User: The target is pyrimidine/purine nucleoside phosphorylase from Gallionella sp.

Target sequence: MSDKFENVSVGKIANVFFDGKCVSHSVYFADGTRKTCGVIMPNSQLNFEVGVPELMEITGGTCQVKIKGESAFKTYTAGTSFKVAENSSFDIHAGADAVNYVCSFG

Starting nanobody, numbered sequentially: QVQLAESGGGLVQPGGSLRLSCSASGGISSINYMGWYRQAPGKQRELVASISIRGSGSTNYADSVKGRFTISRDNVEKRVYLEMNNLKPEDTAVYYCNAQGDISEYWGQGTQVTVSS

Folding the sequences together gives this model.
């Protein structure tokens, strides 16, 4: 819906992983919650290990995601989301377009 | 997976000092920041201090602790420390180690700090 966060603090040091294939900034809200807002570069096949439970919202592009314990990849496009349980993991594959996301924690 | 363990809490009189330690096990390569949050009874968990564990080690402190608390890191031992000086009763809380990455976040179990005469 909204393409902007309002009245937030942004961590100046970027989260850069997988040799630059995933880049994000942490975003801190007045109520003390954190999200990350980032991008996965085209043609990336990445695996993320997860601590606290998460919601991954896809805000741009299309990706294929396989969560640990599931048998197959599922497609997620802009406006869709998936949840990852505590201490789990997921594989995410970006195709020809970059994948934009917002990750929420807890 | 990263696991965090705190130590160093306890009971101390006003004006005293404590040193908290947080050890991280597992793959800290997924982590950009580590730090300390605290939660007093009836209050929200609040940031106390954080440190970037990549690059130069930039620090951030809550206004209420500036000049009294110092956060530092030991990347060889995978530890983060909080030196707490000139402690006040309002510093009484459970202190939690926290680690934050891109698509990861971890919390320790917490260690109690009580400042009482």
């Amino acid at each position: 819906m909204s393409d902007k966060f309002e009245n937030v603090s942004v961590g100046k040091i970027a989260n850069v992983f997988f040799d630059g294939k995933c880049v994000s900034h942490s975003v801190y809200f007045a109520d003390g919650t954190r999200k990350t807002c980032g991008v996965i570069m085209p043609n990336s096949q990445l695996n993320f290990e997860v601590g606290v439970p998460e919601l991954m919202e896809i805000t741009g592009g299309t990706c294929q995601v396989k969560i640990k314990g599931e048998s197959a990849f599922k497609t997620y496009t802009a406006g869709t989301s998936f949840k990852v349980a505590e201490n789990s993991s997921f594989d995410i594959h970006a195709g020809a377009d970059a994948v934009n996301y917002v990750c929420s924690f807890g | 997976q990263v696991q965090l363990a705190e130590s160093g809490g306890g009971l101390v009189q006003p004006g005293g000092s404590l040193r908290l330690s947080c050890s991280a096990s597992g793959g800290i390569s997924s982590i950009n920041y580590m730090g300390w949050y605290r939660q007093a009874p009836g209050k929200q968990r609040e940031l106390v201090a954080s440190i970037s564990i990549r690059g130069s080690g930039s620090t951030n402190y809550a206004d209420s602790v500036k000049g009294r608390f110092t956060i530092s890191r030991d990347n060889v031992e995978k530890r983060v420390y909080l030196e707490m000086n000139n402690l006040k009763p309002e510093d009484t809380a459970v202190y939690y180690c926290n680690a934050q990455g891109d698509i990861s976040e971890y919390w320790g179990q917490g260690t109690q700090v009580t400042v009482s005469s």

Expert: All structures and binding outcomes here come from computer prediction, not measurement.

User: Would swapping the starting design for the Q100L, D102V variant improve binding?

Expert: No, a large predicted setback. In the binder's CDR3, Q100 hydrogen-bonds to target Y28, and D102 to target S24 and Y101. Leucine and valine side chains cannot form those bonds, and the variant has no reliable placement.

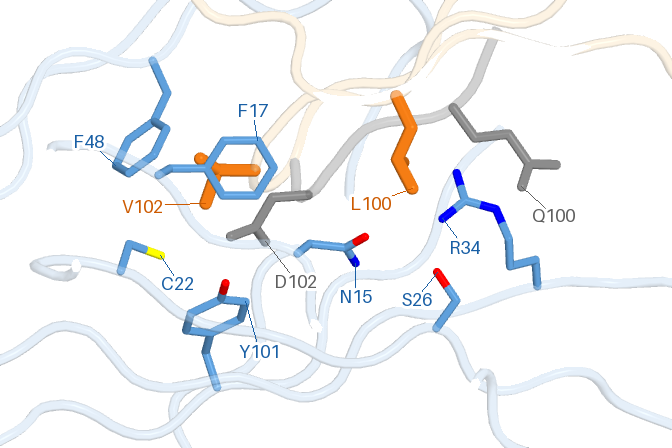
Q100L and D102V near target N15, F17, R34 and Y101, with old side chains gray, new ones orange and target residues blue. Dashes in these pictures mark polar contacts in a single prediction; the description keeps to bonds found in a majority of the models.

User: What's the verdict on S30A with I103K?

Expert: Unfavourable, with much weaker predicted binding and an uncertain pose. S30 in CDR1 only grazes target F17, but I103 in CDR3 nestles against target F48, M56, F90 and Y101. Those largely hydrophobic surroundings probably suit a charged lysine poorly.

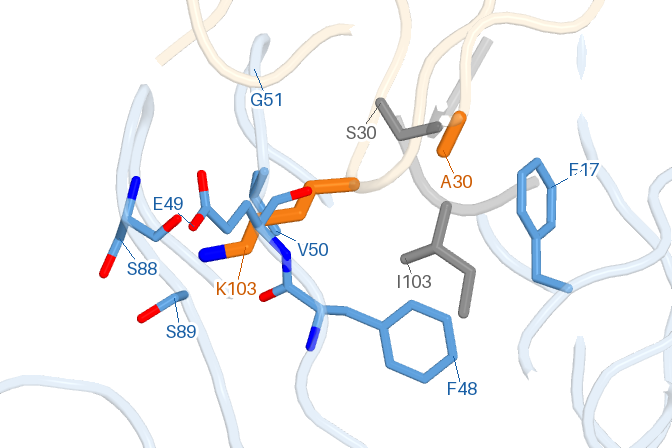
I103K and S30A, overlaid on the earlier pose, near target F17, F48 and E49.

User: Claim: S30Y with G101S binds better than the starting design. Agree or disagree?

Expert: Disagree; it is predicted to bind far worse, with no dependable pose. Position 30 gains a bulky ring, while G101 in CDR3, whose backbone hydrogen-bonds to target R34, gains a side chain. Either could be responsible.

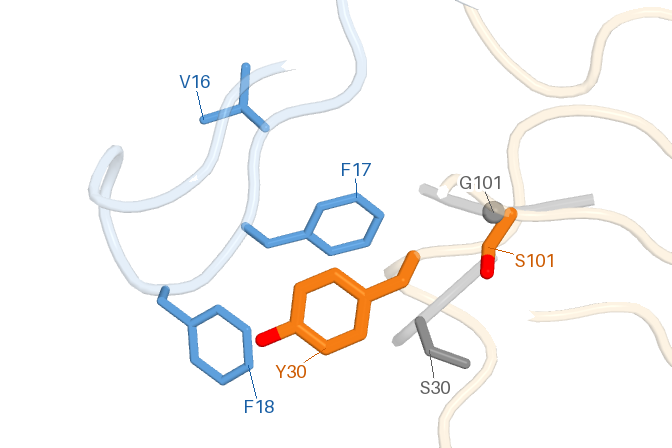
G101S and S30Y near target V16, F17 and F18.

User: Do Y33F and E105Q give better affinity?

Expert: No, much poorer predicted affinity, and the placement is unresolved. Y33 in CDR1 hydrogen-bonds to the backbone of target I13, and E105 in CDR3 forms a salt bridge with target R34. The changes remove the hydroxyl and the charge behind those interactions.

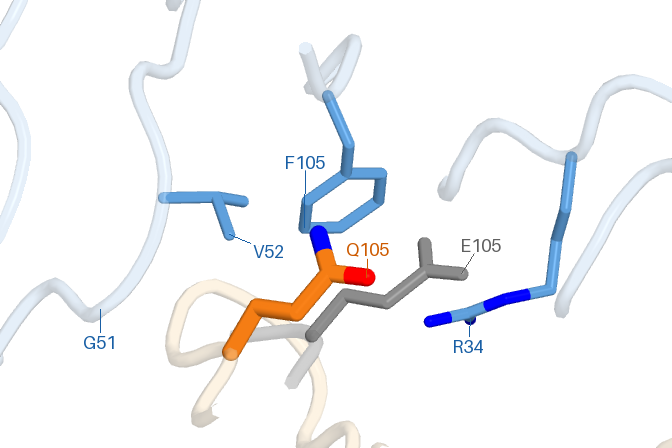
E105Q near target R34, V52 and F105.

User: Do G101N and Y106W weaken binding?

Expert: Yes, greatly, in the prediction. Y106 in CDR3 rests against target V50 and G51. Tryptophan might crowd that loop, or asparagine might disturb the backbone bond to target R34; the pose is too uncertain to tell.

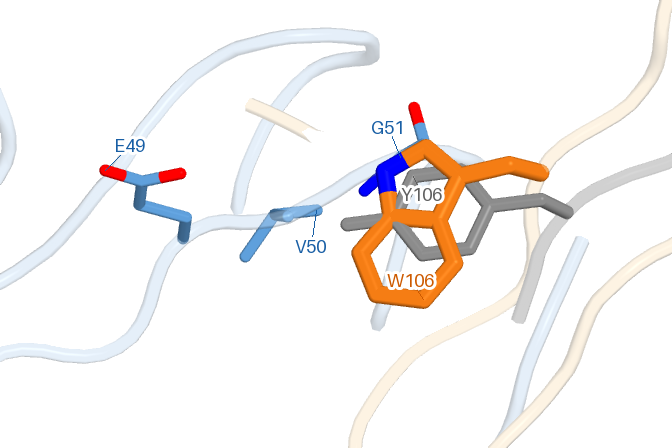
Y106W near target E49, V50 and G51.

User: Verdict on Y33N with G101V?

Expert: Detrimental, as modelled, with no settled pose. The shorter asparagine may not reach target I13, and valine restricts the backbone shapes that glycine allows.

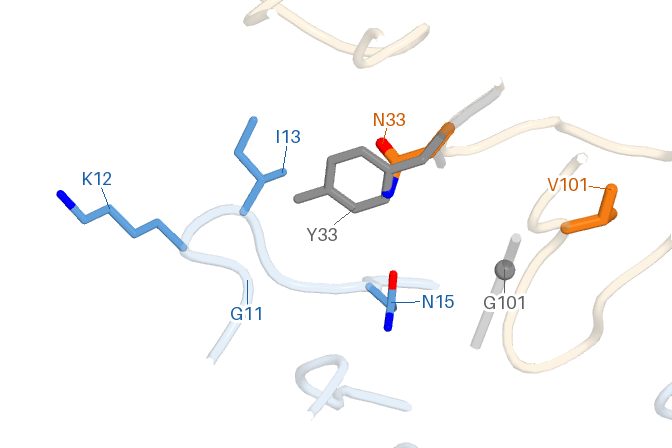
Y33N and G101V, overlaid on the earlier pose, near target K12, I13 and N15.

User: Would switching to I31M with G101D improve the design?

Expert: No, a large predicted setback, without a trustworthy pose. I31 in CDR1 only brushes target F17. Aspartate might seem a natural partner for target R34, but position 101 binds it through the backbone, so losing glycine is the likelier problem.

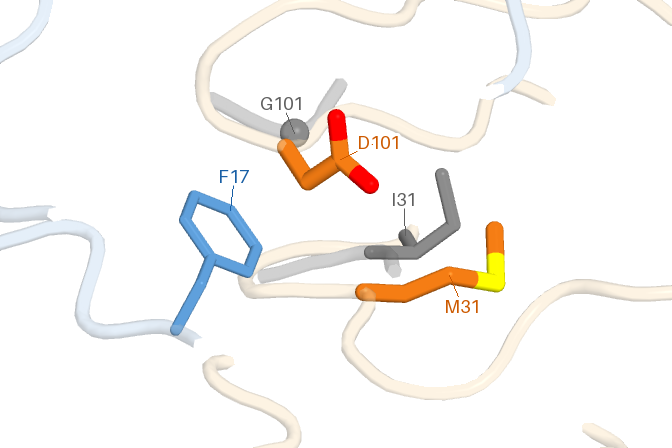
G101D and I31M near target F17.

User: What's the verdict on I31V with E105S?

Expert: Unfavourable: predicted binding is far weaker and the placement unclear. Valine merely trims a marginal contact, whereas serine gives up both the salt bridge to target R34 and the length to lie against target F105, probably the greater cost.

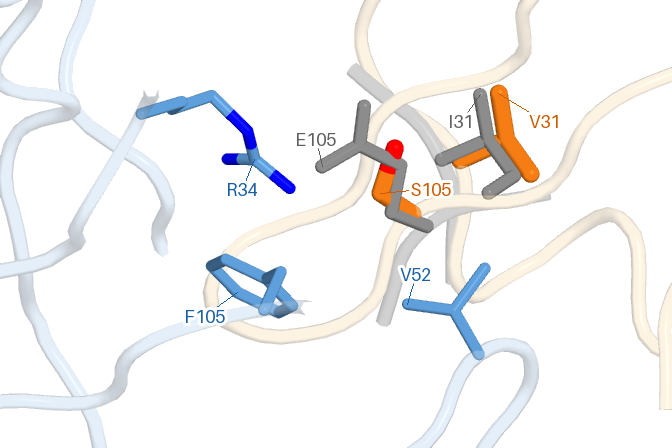
E105S and I31V, overlaid on the earlier pose, near target R34, V52 and F105.

User: Claim: G101L with I103M is a better binder. Agree or disagree?

Expert: Disagree; it is predicted to bind worse, with no firm pose. Methionine keeps the hydrophobic character that suits target F48 and M56, but its effect cannot be separated from the loss of G101.

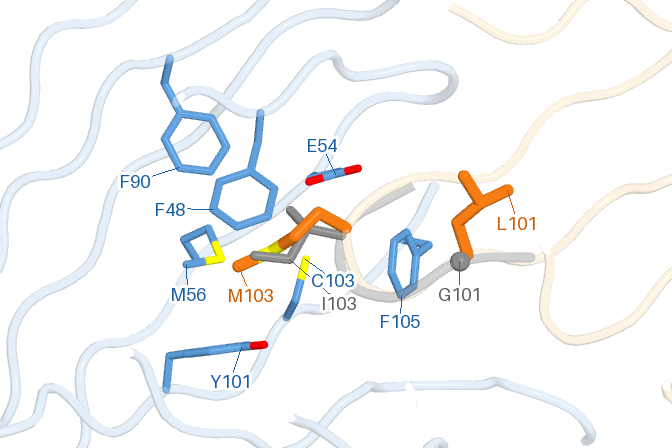
I103M and G101L near target F48, M56, F90 and Y101.

User: Do R54W and D102T raise affinity?

Expert: No, expected affinity is much poorer, and the pose is doubtful. R54 in CDR2 and D102 both lean on target F17. Tryptophan adds bulk there, and threonine, branched near the backbone like valine, may fit position 102 badly.

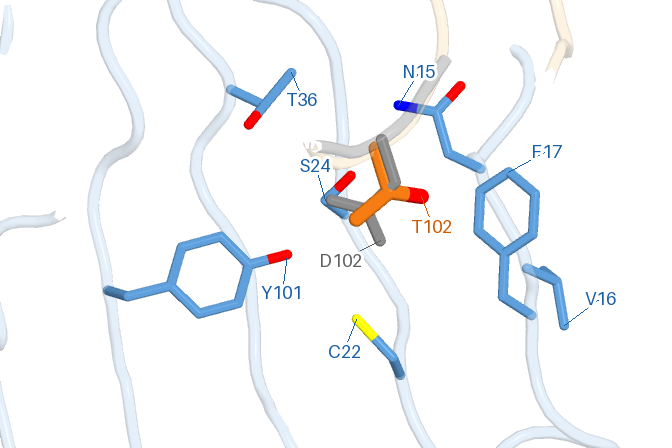
D102T near target N15, F17, S24 and Y101.

User: Do S30Q and R54Q weaken binding?

Expert: No, they are predicted to strengthen it. Where S30 only skimmed target F17, Q30 hydrogen-bonds to the backbone of target N47 and E49. Q54 keeps just a faint contact with F17, so the longer polar reach at position 30 is the likelier source of the gain. This becomes the best design so far, and both changes carry forward.

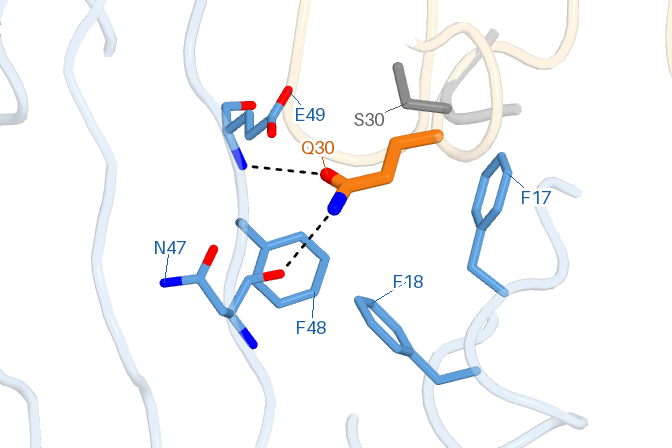
S30Q near target F17, N47 and E49.

User: Verdict on adding D102Q and Y106F?

Expert: Detrimental in the prediction, against the best design so far. Q102 trades aspartate's hydrogen bonds with target S24 and Y101 for bonds to the backbone of target N15 and C22, while F106 keeps tyrosine's contacts. Binder Q1 gains a bond to target N87, and binder N32 loses one to target A14. These exchanges do not clearly explain the decline.

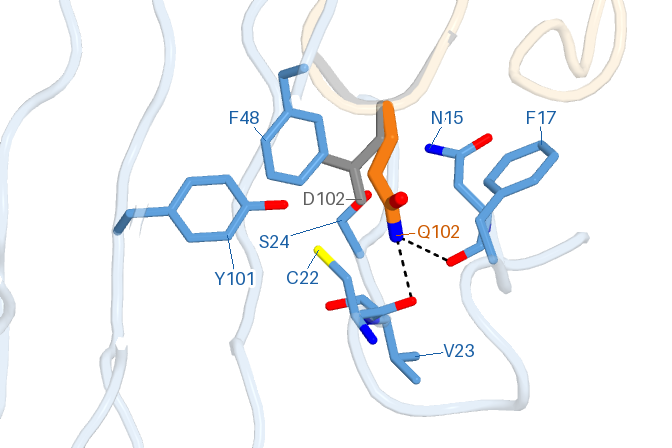
D102Q near target N15, C22, S24 and Y101.

User: Would swapping the best design so far for its I103R, S104T variant help?

Expert: No, a large predicted setback, with no convincing placement. Arginine, like lysine, brings charge to the hydrophobic patch around target F48. Threonine also adds a branch at S104 in CDR3, whose backbone bonds to target R34.

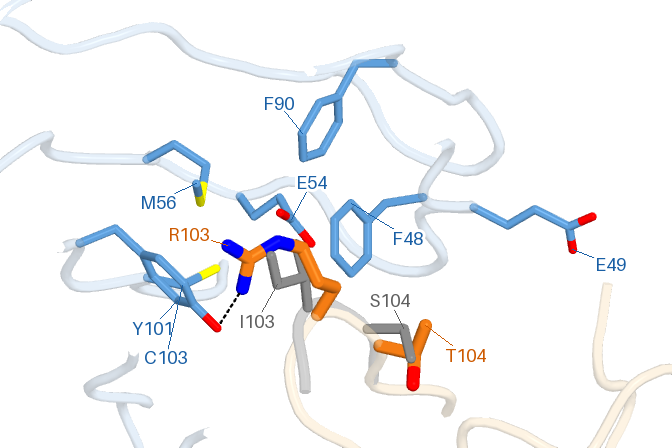
I103R and S104T near target F48, M56, F90 and Y101.

User: What's the verdict on D102P with I103W?

Expert: Favourable: predicted binding improves. P102 gives up the hydrogen bonds to target S24 and Y101 but still lies against target N15 and F17 and keeps the backbone bond to T36. W103 leaves target M56, F90 and Y101, retains F48 and picks up F17, F18 and C22. Elsewhere, binder Q30 settles against target E49, while binder Q1 and N32 lose some contacts.

Aromatic contact and a stiffer loop plausibly outweigh the losses, though neither change is tested alone. Both join the best design so far.

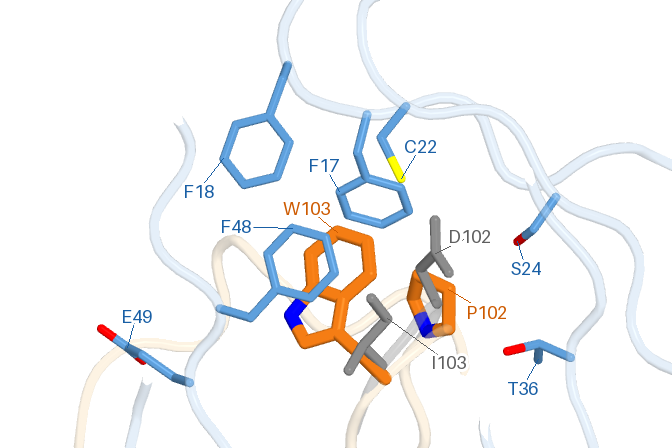
I103W and D102P near target F17, F18, C22 and F48.

User: Claim: adding S52N and Q100S beats the best design so far. Agree or disagree?

Expert: Agree, it is predicted to bind better. Position 52 in CDR2 has no lasting target contact either way. Q100, which by now hydrogen-bonds to target R34, shrinks to a serine that hardly meets it, and binder S104 gains a bond to the backbone of target E49. The smaller residue may let CDR3 settle better, but the credit could lie with either change. Both carry forward.

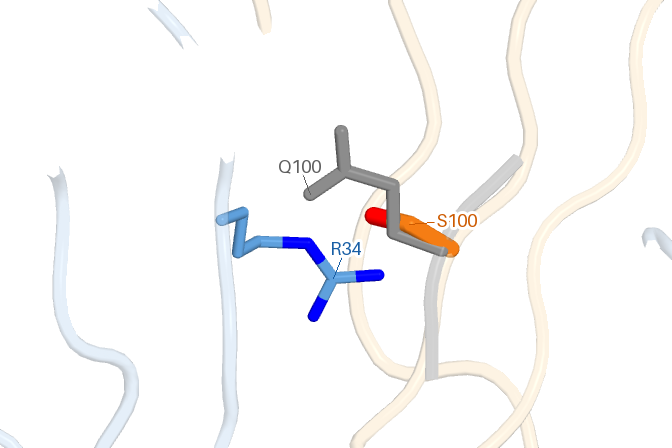
Q100S near target R34.

User: Do Q30N and S104N give better affinity than the best design so far?

Expert: No, far poorer predicted affinity. N104 preserves serine's bonds, but N30 loses its hold on target N47 and E49, probably because it is one carbon shorter. Binder W103 and E105 also lose side-chain contact with target C22 and V52, respectively. New contacts from binder Q44 to target D31 and from W103 to target E49 do not compensate.

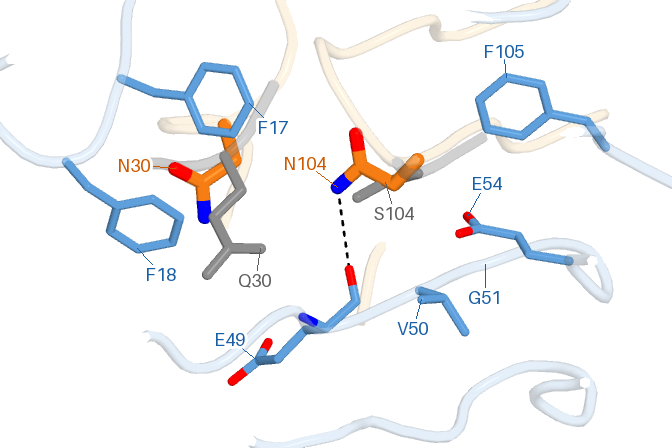
S104N and Q30N near target F17, E49 and V50.

User: Do G101D and E105R weaken binding?

Expert: Yes, severely, as modelled, leaving the pose undetermined. Arginine replaces the salt bridge to target R34 with a likely repulsion, and position 101 again loses glycine's flexibility.

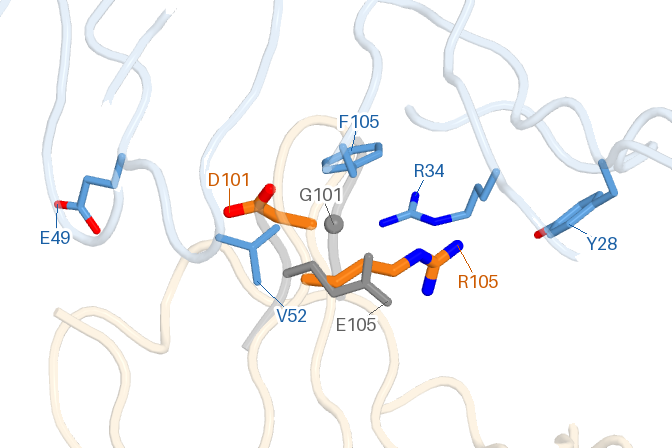
E105R and G101D, overlaid on the earlier pose, near target R34, E49 and V52.

User: Verdict on G101W with Y106I?

Expert: Strongly detrimental in the prediction, with no credible placement. Tryptophan may overcrowd the backbone contact with target R34, and isoleucine removes the flat ring lying against target V50 and G51.

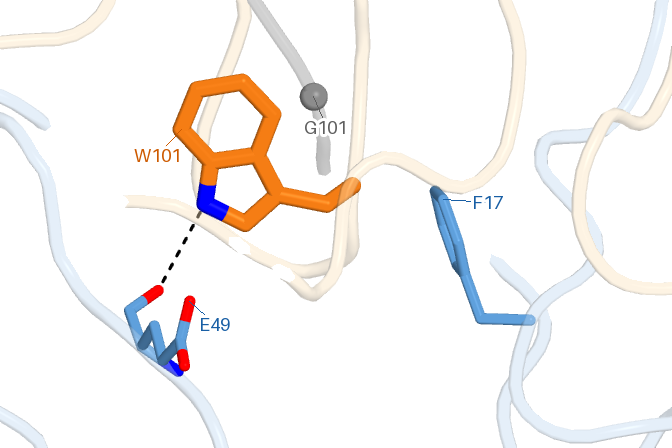
G101W near target F17 and E49.

User: Which design is best overall, and what does this target want?

Expert: The best carries S30Q, S52N, R54Q, Q100S, D102P and I103W. It is predicted to bind far better than the start, with a confidently modelled interface.

Final sequence: QVQLAESGGGLVQPGGSLRLSCSASGGISQINYMGWYRQAPGKQRELVASINIQGSGSTNYADSVKGRFTISRDNVEKRVYLEMNNLKPEDTAVYYCNASGPWSEYWGQGTQVTVSS

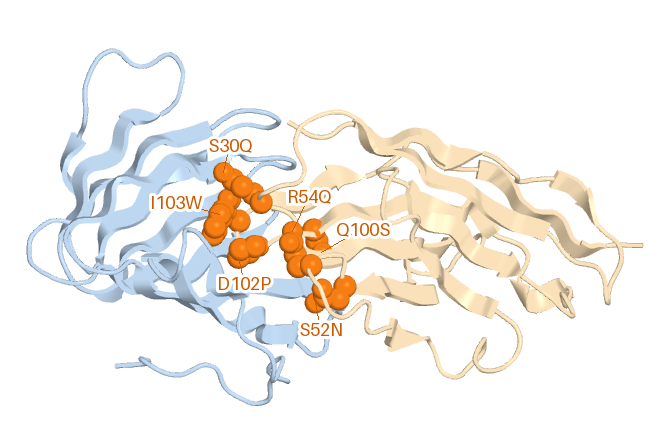
The final complex, with the target pale blue, the binder pale orange and side chains that differ from the start as orange spheres.

The predictions favor an interface carried by binder positions 101 to 106: glycine at 101 against target R34, proline at 102 beside target N15 and F17, and a large aromatic at 103 among target F17, F18 and F48. They keep serine at 104, bonding to target R34 and E49, an acid at 105 for the R34 salt bridge, and tyrosine at 106 against target V50 and G51. A small residue suits position 100, and position 30 appears to need glutamine's length to reach the backbone of target N47 and E49.

They disfavor any tested replacement of G101, positive charge at 103, valine or threonine at 102, and losing the acid at 105. Since every change comes paired with another, each preference is an inference.